Student: The target is a HEPN domain-containing protein from Cyanophyceae: MDTYHRQCQLGASRRRLEDALKLHEQKRWTGAIYLGGYAVECALKSLICYEQGKNHFKETTVFQKIQGARLHNLTNLLNELKYIEKSIQLDRSGIYKAAWKLVSSMWDNDELRYSDKLGDEEDSEKFIAAVKILHTFFLARQNEAS

The starting binder is an antibody Fv: VH: QVQLLESGAELARPGASVKLSCKASGYDIADHRMQWVRQRPGQGLEWIGAIYAGNGDIRYSQKFKGKATLTADTSSSTASMQLSSLASEDSAVYYCARLASLKTYWGQGTSVTVSS VL: DIQMTQSPSSLSASLGGKVTITCKANQDIGFNVAWYQHKPGKGPRLLIYYTSKLKSGISSRFSGSGSGRDYSFSISNLEPEDAATYYCLQTYKKIYTFGGGTKLEIK

Here is the predicted structure of the unmutated complex.
């Protein structure tokens, strides 16, 4: 299975969340944020496959429309899931909206990969908490458990 | 085994300054943000500010800007707060703490009494 | 700075009962709320973090909820050791604010 297969994206999402937790325990705050964001990205790519009935992300209309570094922008991916995006915004608990705002604003893939920008423990804790909320939500919307 | 040990009680005149210290043991203060909180007699907790020695970030409550100055010395594992232009309303117990972490810790408190 | 209006300032309740304490922020703070218990002669104890998450080792009688600007904290099946002062703490963008506190007496 290549990396664009839905099952690979789903599995990667779970593994990146586990990696983020371990990095946080090791006080690698920026690394935890970096890998935690990929847990959400992979979950979104898997969900796009699920919603379009495709086994492979390269077969989705999203891959044909959005290419390169823009596939690492979480907002670009969520914009292609309009009903799910609406669900987040309209949720009365506000939990998903708050989690999305935190993750999408804090996770800048290029900045985290190459920047000396250092998050602290609180940033990493809050980010991981928000990632868990979103990960559970996005997997549930494709009939998966976190 | 994390401990926050604060400096001793202070008695000061109005208009004076005092410097409170907080020595941390059991962890590297460059890894965690240090918070400062006070409690006036019969009053609730008030957040003063925080310093993250890891990147030099310092935050103050608006009420305490110009009143409090936070510093940290990683080599001595000590965070400090200077309080300037003391007034009677600054009489309180002052705490250093780690608050936003699941592993919260509090110093024992330093009493500051401002009297004429 | 964000203001946190905590209500009530004091309350008295019976053993086995339930109490609810509220905090209102003057702007949206997301899930950035914690709840602390403070007893005389002891340091404050974290009970609830990120609005609704129960800290490990804390009784499930304590709970939190809320979003946006409005947050609630509840204690069910009140016990004598619950007599304390309770504070909400907002932690949005590293400028923190305590609520005014709620003194709980058990009667």
């Amino acid at each position: 299975m290549d990396t664009y297969h839905r099952q690979c994206q789903l599995g990667a999402s779970r593994r990146r969340l586990e990696d983020a937790l371990k990095l946080h325990e090791q006080k690698r705050w920026t690394g935890a944020i970096y890998l935690g964001g990929y847990a959400v990205e992979c979950a979104l790519k898997s969900l796009i496959c699920y919603e379009q009935g495709k086994n492979h992300f390269k077969e989705t209309t999203v891959f044909q429309k959005i290419q390169g570094a823009r596939l690492h922008n979480l907002t670009n991916l969520l914009n292609e899931l309009k009903y799910i995006e609406k669900s987040i915004q309209l949720d009365r608990s506000g939990i998903y909206k708050a989690a999305w705002k935190l993750v999408s604003s804090m996770w800048d893939n290029d900045e985290l990969r190459y920047s000396d920008k250092l998050g602290d423990e609180e940033d990493s804790e809050k980010f991981i908490a928000a990632v868990k909320i979103l990960h559970t939500f996005f997997l549930a919307r494709q009939n998966e458990a976190s | 085994q994390v401990q926050l040990l604060e400096s001793g009680a202070e008695l000061a005149r109005p208009g004076a300054s005092v410097k409170l210290s907080c020595k941390a043991s059991g962890y590297d203060i460059a890894d965690h943000r240090m918070q400062w909180v006070r409690q006036r007699p019969g009053q609730g907790l008030e957040w003063i500010g925080a310093i993250y020695a890891g990147n030099g970030d310092i935050r103050y409550s608006q009420k305490f800007k110009g009143k409090a100055t936070l510093t940290a010395d990683t080599s001595s594992s000590t965070a400090s707060m200077q309080l300037s232009s003391l007034a009677s309303e600054d009489s309180a117990v002052y705490y250093c703490a780690r608050l936003a972490s699941l592993k919260t810790y509090w110093g024992q408190g330093t009493s500051v009494t401002v009297s004429s | 700075d964000i203001q946190m209006t905590q209500s009530p300032s004091s309350l008295s309740a019976s053993l086995g009962g339930k109490v609810t304490i509220t905090c209102k922020a003057n702007q949206d703070i997301g899930f950035n709320v914690a709840w602390y218990q403070h007893k005389p002669g002891k340091g404050p104890r974290l009970l609830i973090y990120y609005t609704s998450k129960l800290k490990s080792g804390i009784s499930s009688r304590f709970s939190g909820s809320g979003s946006g600007r409005d947050y609630s904290f509840s204690i069910s099946n009140l016990e004598p050791e619950d007599a304390a002062t309770y504070y909400c703490l907002q932690t949005y963008k590293k400028i923190y604010t305590f609520g005014g506190g709620t003194k709980l007496e058990i009667k």

With residues numbered sequentially along each chain, how does it sit on the target?

Tutor: The structures and binding effects here are all computed, and none has been tested by experiment. The antibody covers a mostly helical surface with an acidic stretch. Heavy-chain R33 and R98 form salt bridges with target D120 and E121, respectively, while light-chain K94 pairs with target D120 and D123, and light-chain Y96 hydrogen-bonds to target E122. Light-chain F31, N32, Y50 and T91 gather around target K126, and heavy-chain D31 and H32 rest against target K27 and W29.

Student: Taking the best design so far as the parent each time, what does light-chain N32R do?

Tutor: It is predicted to be strongly deleterious. In CDR-L1, N32 hydrogen-bonds to target K126, whereas the mutant cannot be placed reliably on the target. A long, positive arginine probably suits the neighborhood of that lysine poorly.

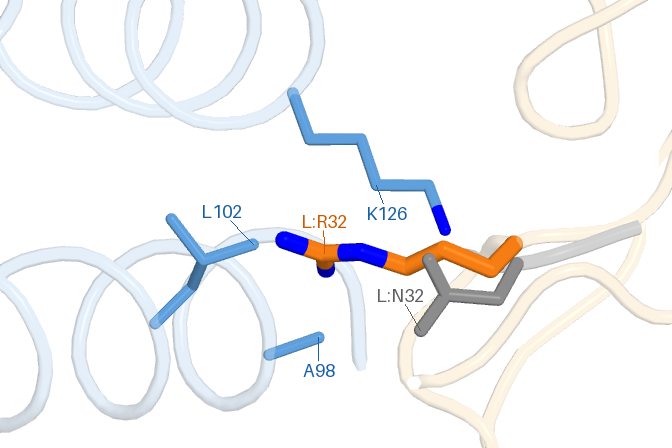
Light-chain N32R overlaid on the parent's pose, with the old side chain gray, the new one orange, and target A98, L102 and K126 blue. Throughout, dashed lines are the polar contacts of just the one model drawn; the text follows the consensus of the predictions, so the two can differ.

Student: What about heavy-chain N55F?

Tutor: That mutant ranks far worse than the parent. This CDR-H2 asparagine has no consistent target contact, yet phenylalanine leaves the binding mode uncertain. The contacts do not explain the loss.

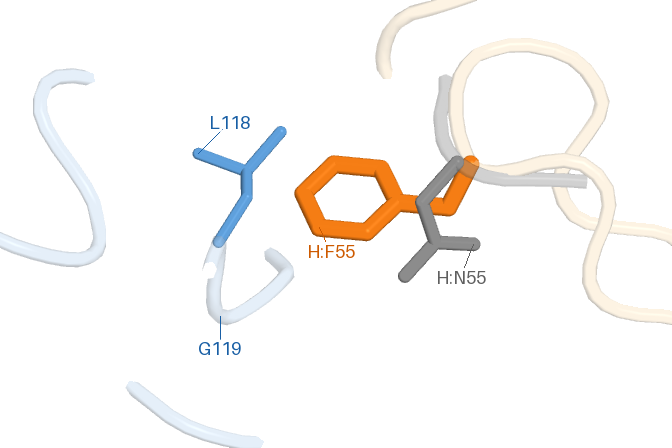
Heavy-chain N55F overlaid on the parent's pose, near target L118 and G119.

Student: How does light-chain Y96E fare?

Tutor: It scores far below the parent. The CDR-L3 tyrosine lies against target E122 and hydrogen-bonds to it, and with glutamate no dependable complex emerges. Repulsion between the carboxylates is a likely cause.

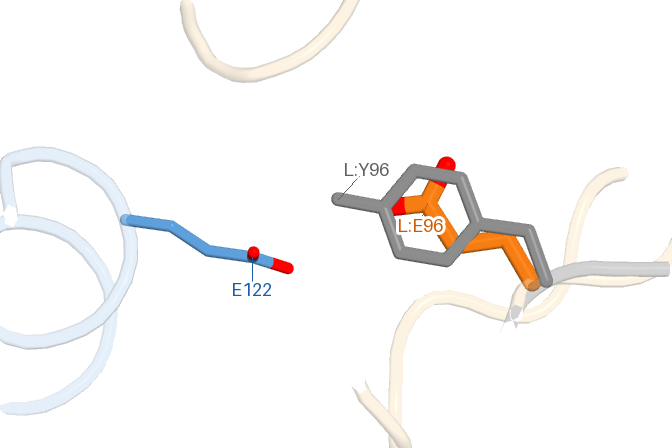
Light-chain Y96E overlaid on the parent's pose, beside target E122.

Student: And light-chain Y96L?

Tutor: Leucine is expected to hurt, though less severely. The antibody's placement is again uncertain. Leucine brings no negative charge, but it cannot hydrogen-bond to target E122, which suggests that hydrophobic bulk alone is not enough here.

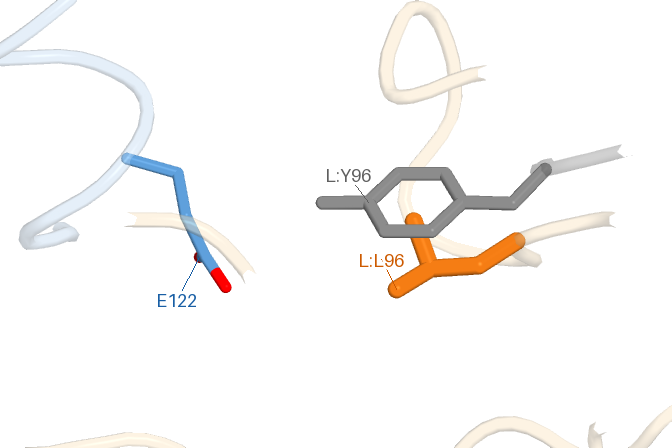
Light-chain Y96L beside target E122.

Student: What happens with light-chain Y96K?

Tutor: This substitution is predicted to be beneficial, and the mutant becomes the parent. Lysine trades the tyrosine's contacts for a salt bridge with target E122. Heavy-chain S101 gains a backbone hydrogen bond to target E125, heavy-chain L102 settles against that glutamate, and light-chain K94 rests on target D120. Charge pairing seems to outweigh both the nearby positive charge of target K126 and the loss of hydrogen bonds to it from light-chain N32 and T91.

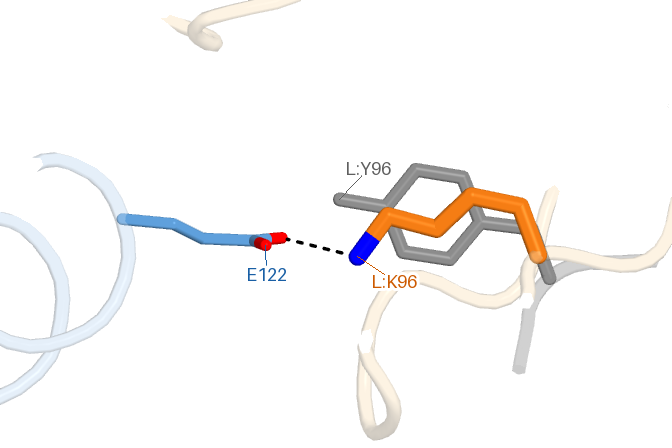
Light-chain Y96K beside target E122.

Student: On that parent, what is the effect of heavy-chain S101A?

Tutor: It ranks far worse. The backbone hydrogen bond from this CDR-H3 position to target E125 survives, but light-chain Y50 loses its hold on E125 and meets target I133. Light-chain F31 moves from target A130 to G94 and A98. The serine hydroxyl may therefore help position the wider interface.

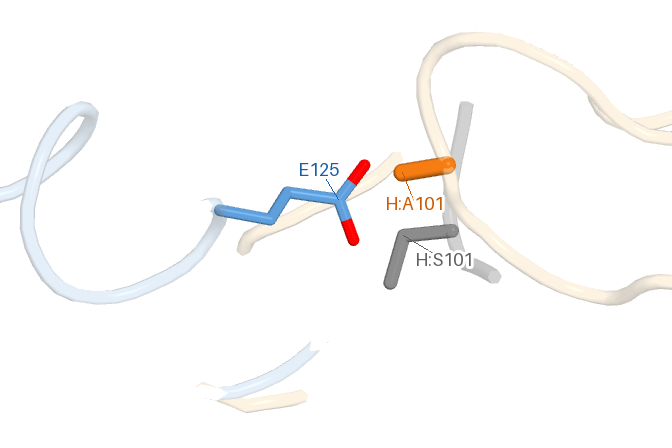
Heavy-chain S101A near target E125.

Student: And its neighbor, heavy-chain A100P?

Tutor: Proline is expected to hurt considerably. Alanine sits against target E121, while proline only grazes target E122. Heavy-chain S101 loses its backbone hydrogen bond to target E125, heavy-chain L102 loses its packing there, and light-chain F31 shifts as in the previous mutant. The rigid ring plausibly distorts CDR-H3.

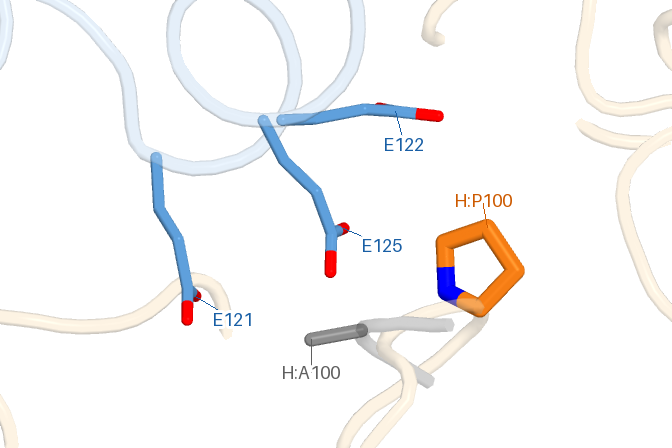
Heavy-chain A100P with target E121, E122 and E125.

Student: What does light-chain K94P do?

Tutor: The prediction is strongly deleterious. In the parent, this CDR-L3 lysine lies along target D120 and forms a salt bridge with target D123. The mutant has no well-defined placement, perhaps because proline both removes the charge and constrains the loop.

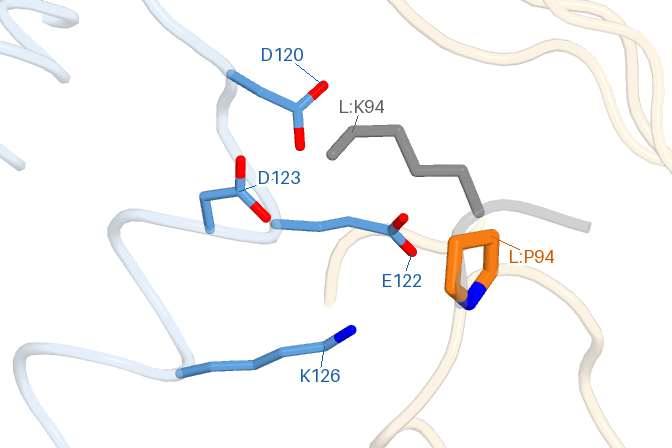
Light-chain K94P with target D120, E122, D123 and K126.

Student: How about light-chain K94Y?

Tutor: It also scores far below the parent, with no trustworthy docking arrangement. Tyrosine offers a packing surface without proline's backbone restriction, but cannot form the salt bridge to target D123. Together, these mutants suggest that the positive charge matters.

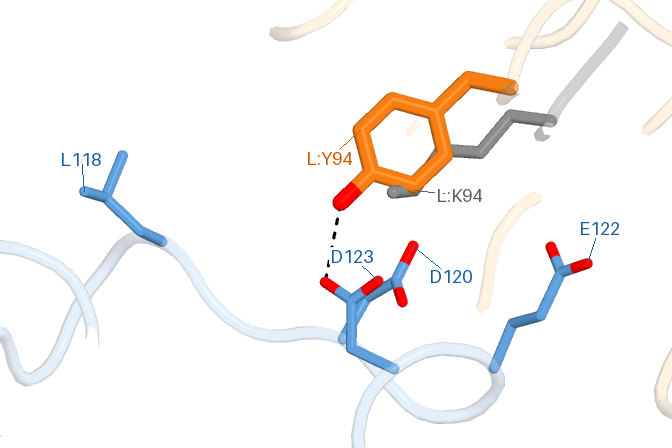
Light-chain K94Y with target L118, D120, E122 and D123.

Student: What comes of light-chain Y92S?

Tutor: The mutant ranks far worse. Serine keeps this CDR-L3 position's backbone hydrogen bond to target K126, and light-chain F31 gains contact with target A98. However, target E125 loses its packing with heavy-chain L102 and its contacts with light-chain Y50. The ring at light-chain 92 may support the surrounding loops, a role its direct contact would not reveal.

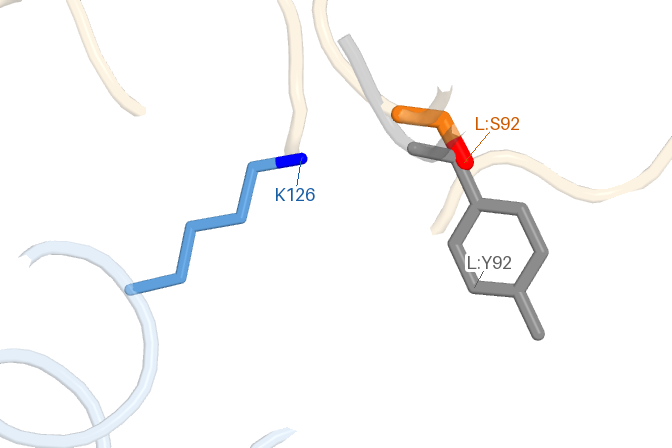
Light-chain Y92S near target K126.

Student: How does light-chain F31L compare?

Tutor: It scores below the parent. This CDR-L1 phenylalanine rests on target A130, whereas leucine meets target I95 and A98, and light-chain Y50 loses its hydrogen bond to target E125. Leucine still finds nonpolar partners, but the larger, flat ring may fill the space between the helices better.

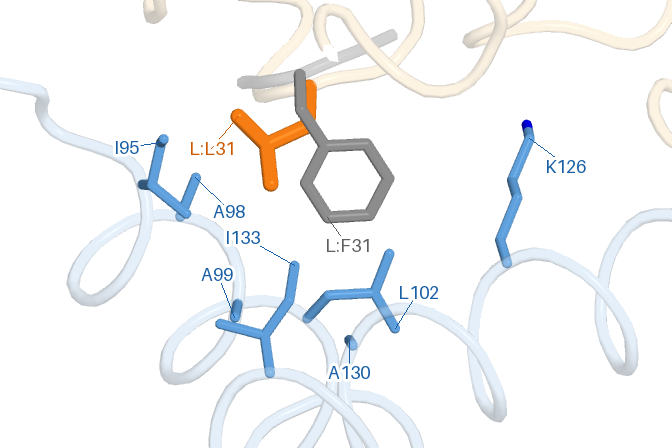
Light-chain F31L among target I95, A98, A99, L102, K126, A130 and I133.

Student: What about heavy-chain R33L together with light-chain Y50R and K96T?

Tutor: The combination is predicted to be highly deleterious, and its position on the target is unresolved. It removes the salt bridges from heavy-chain R33 to target D120 and from light-chain K96 to target E122. It also puts a positive arginine where light-chain Y50 lies across target E125, K126 and A129. Any of these could contribute, and their effects cannot be separated.

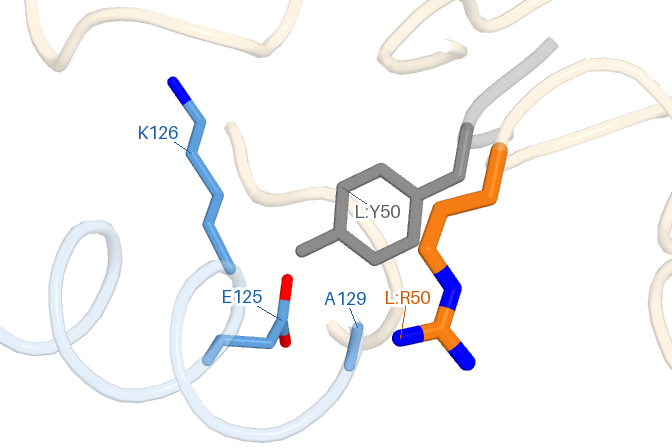
Light-chain Y50R from the combined mutant, overlaid on the parent's pose near target E125, K126 and A129.

Student: What does light-chain F31G give?

Tutor: Glycine is expected to hurt badly. The ring that meets target A130 is gone, and no convincing complex is predicted. Glycine supplies no side chain to cover this nonpolar patch and may also loosen the loop.

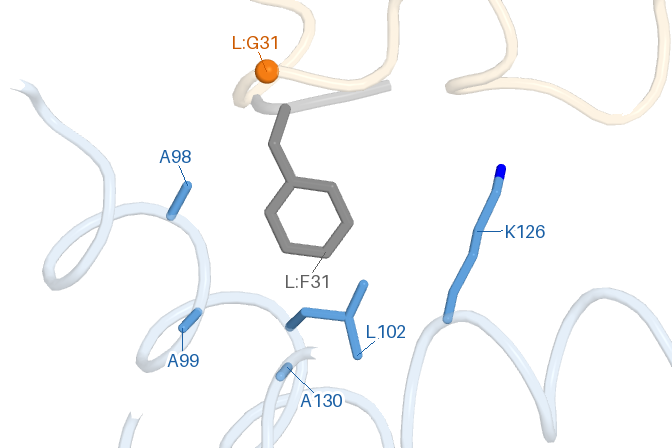
Light-chain F31G with target A98, A99, L102, K126 and A130.

Student: And light-chain F31D?

Tutor: That ranks far worse too, with an uncertain binding mode. Although target K126 is nearby, burying a carboxylate among alanines, leucine and isoleucine is probably costly. The milder loss with light-chain F31L fits a preference for hydrophobic bulk.

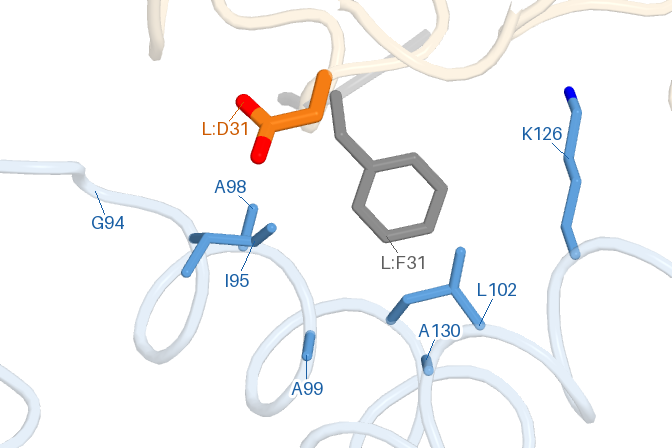
Light-chain F31D overlaid on the parent's pose, among target G94, I95, A98, A99, L102, K126 and A130.

Student: What is predicted for light-chain Y50F?

Tutor: It scores above the parent and is carried forward. The CDR-L2 tyrosine hydrogen-bonds to target E125 and lies against E125, K126 and A129. Phenylalanine lacks the hydroxyl and keeps no persistent contact with the target, so the contacts leave this gain unexplained.

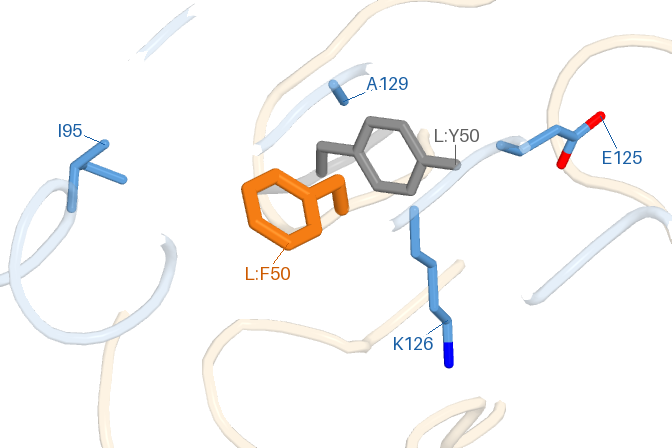
Light-chain Y50F with target I95, E125, K126 and A129.

Student: What happens when light-chain G30L, N32L and the reversion F50Y come together?

Tutor: They are expected to help as a set, and this mutant becomes the parent. Light-chain G30 only brushes target A98, whereas L30 nestles against target A98, K101 and L102. Light-chain N32 has just a glancing contact with target K126, while L32 presses against target L102 and K126. The restored light-chain Y50 regains its earlier contacts and hydrogen-bonds to the backbone of target K126, though light-chain T91 loses its backbone hydrogen bond to that residue.

The leucines plausibly cover more nonpolar surface, including the hydrocarbon stems of the target's lysines. Still, no single substitution can take the credit.

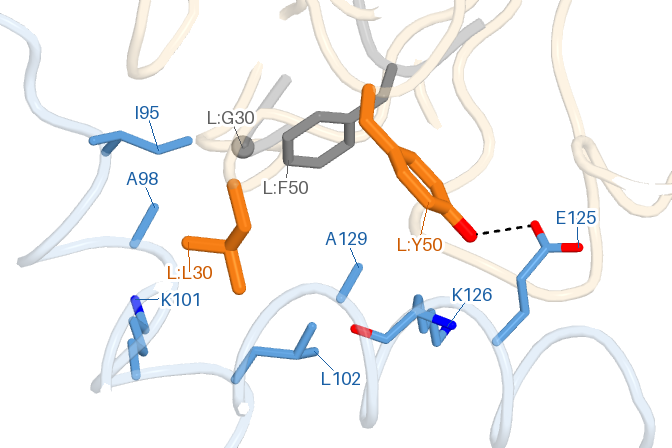
Light-chain F50Y and G30L with target I95, A98, K101, L102, E125, K126 and A129.

Student: How does light-chain Y50D fare on that parent?

Tutor: It is predicted to be deleterious. Aspartate holds none of the tyrosine's contacts with target E125, K126 and A129, and light-chain F31 leaves target L102 and touches G94. Lost contacts alone are an incomplete explanation, since phenylalanine also loses them and ranks better on an earlier parent. Removing the aromatic ring, or adding negative charge near target E125, may be the difference.

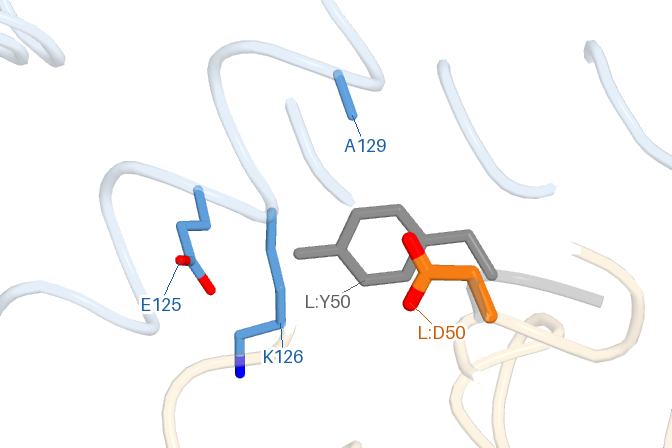
Light-chain Y50D with target E125, K126 and A129.

Student: Which design ranks best overall?

Tutor: It is the one carrying light-chain G30L, N32L and Y96K, with tyrosine restored at light-chain 50 and the heavy chain unchanged. It ranks far better than the start, and its interface is modeled with confidence.

Its sequence is: VH: QVQLLESGAELARPGASVKLSCKASGYDIADHRMQWVRQRPGQGLEWIGAIYAGNGDIRYSQKFKGKATLTADTSSSTASMQLSSLASEDSAVYYCARLASLKTYWGQGTSVTVSS VL: DIQMTQSPSSLSASLGGKVTITCKANQDILFLVAWYQHKPGKGPRLLIYYTSKLKSGISSRFSGSGSGRDYSFSISNLEPEDAATYYCLQTYKKIKTFGGGTKLEIK

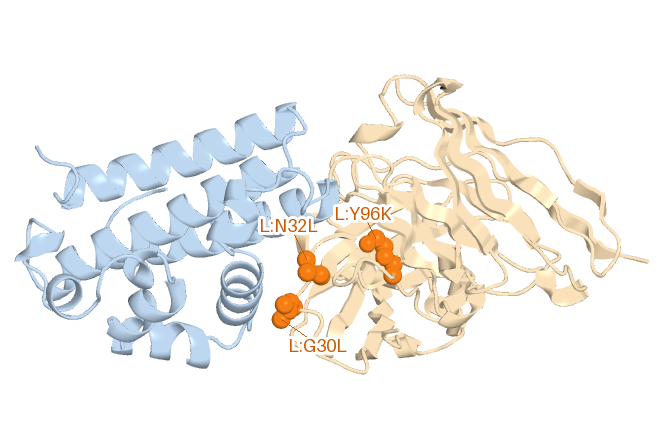
The whole final complex, with the target pale blue, the binder pale orange, and side chains that differ from the start as orange spheres.

Student: So what does this target want from a binder?

Tutor: The predictions favor positive side chains along the acidic stretch: heavy-chain R33 at target D120, heavy-chain R98 at target E121, light-chain K96 at target E122 and light-chain K94 at target D123. Beside these, they favor hydrophobic coverage of target I95, A98, L102 and the nearby lysines, supplied by light-chain F31 and the flanking L30 and L32, though the leucines are assessed only in combination. An aromatic ring appears to suit light-chain 50, near target E125, K126 and A129.

They also favor keeping heavy-chain A100, S101 and N55 and light-chain Y92, whose direct contacts look modest. Heavy-chain D31, H32 and Y52 complete the modeled interface around target K27 and W29, but no mutant probes them. The changes to avoid, by these predictions, are acidic residues facing target E122 or E125, arginine at light-chain 32, a smaller or charged residue at light-chain 31, loss of the lysine at light-chain 94, and proline at heavy-chain 100.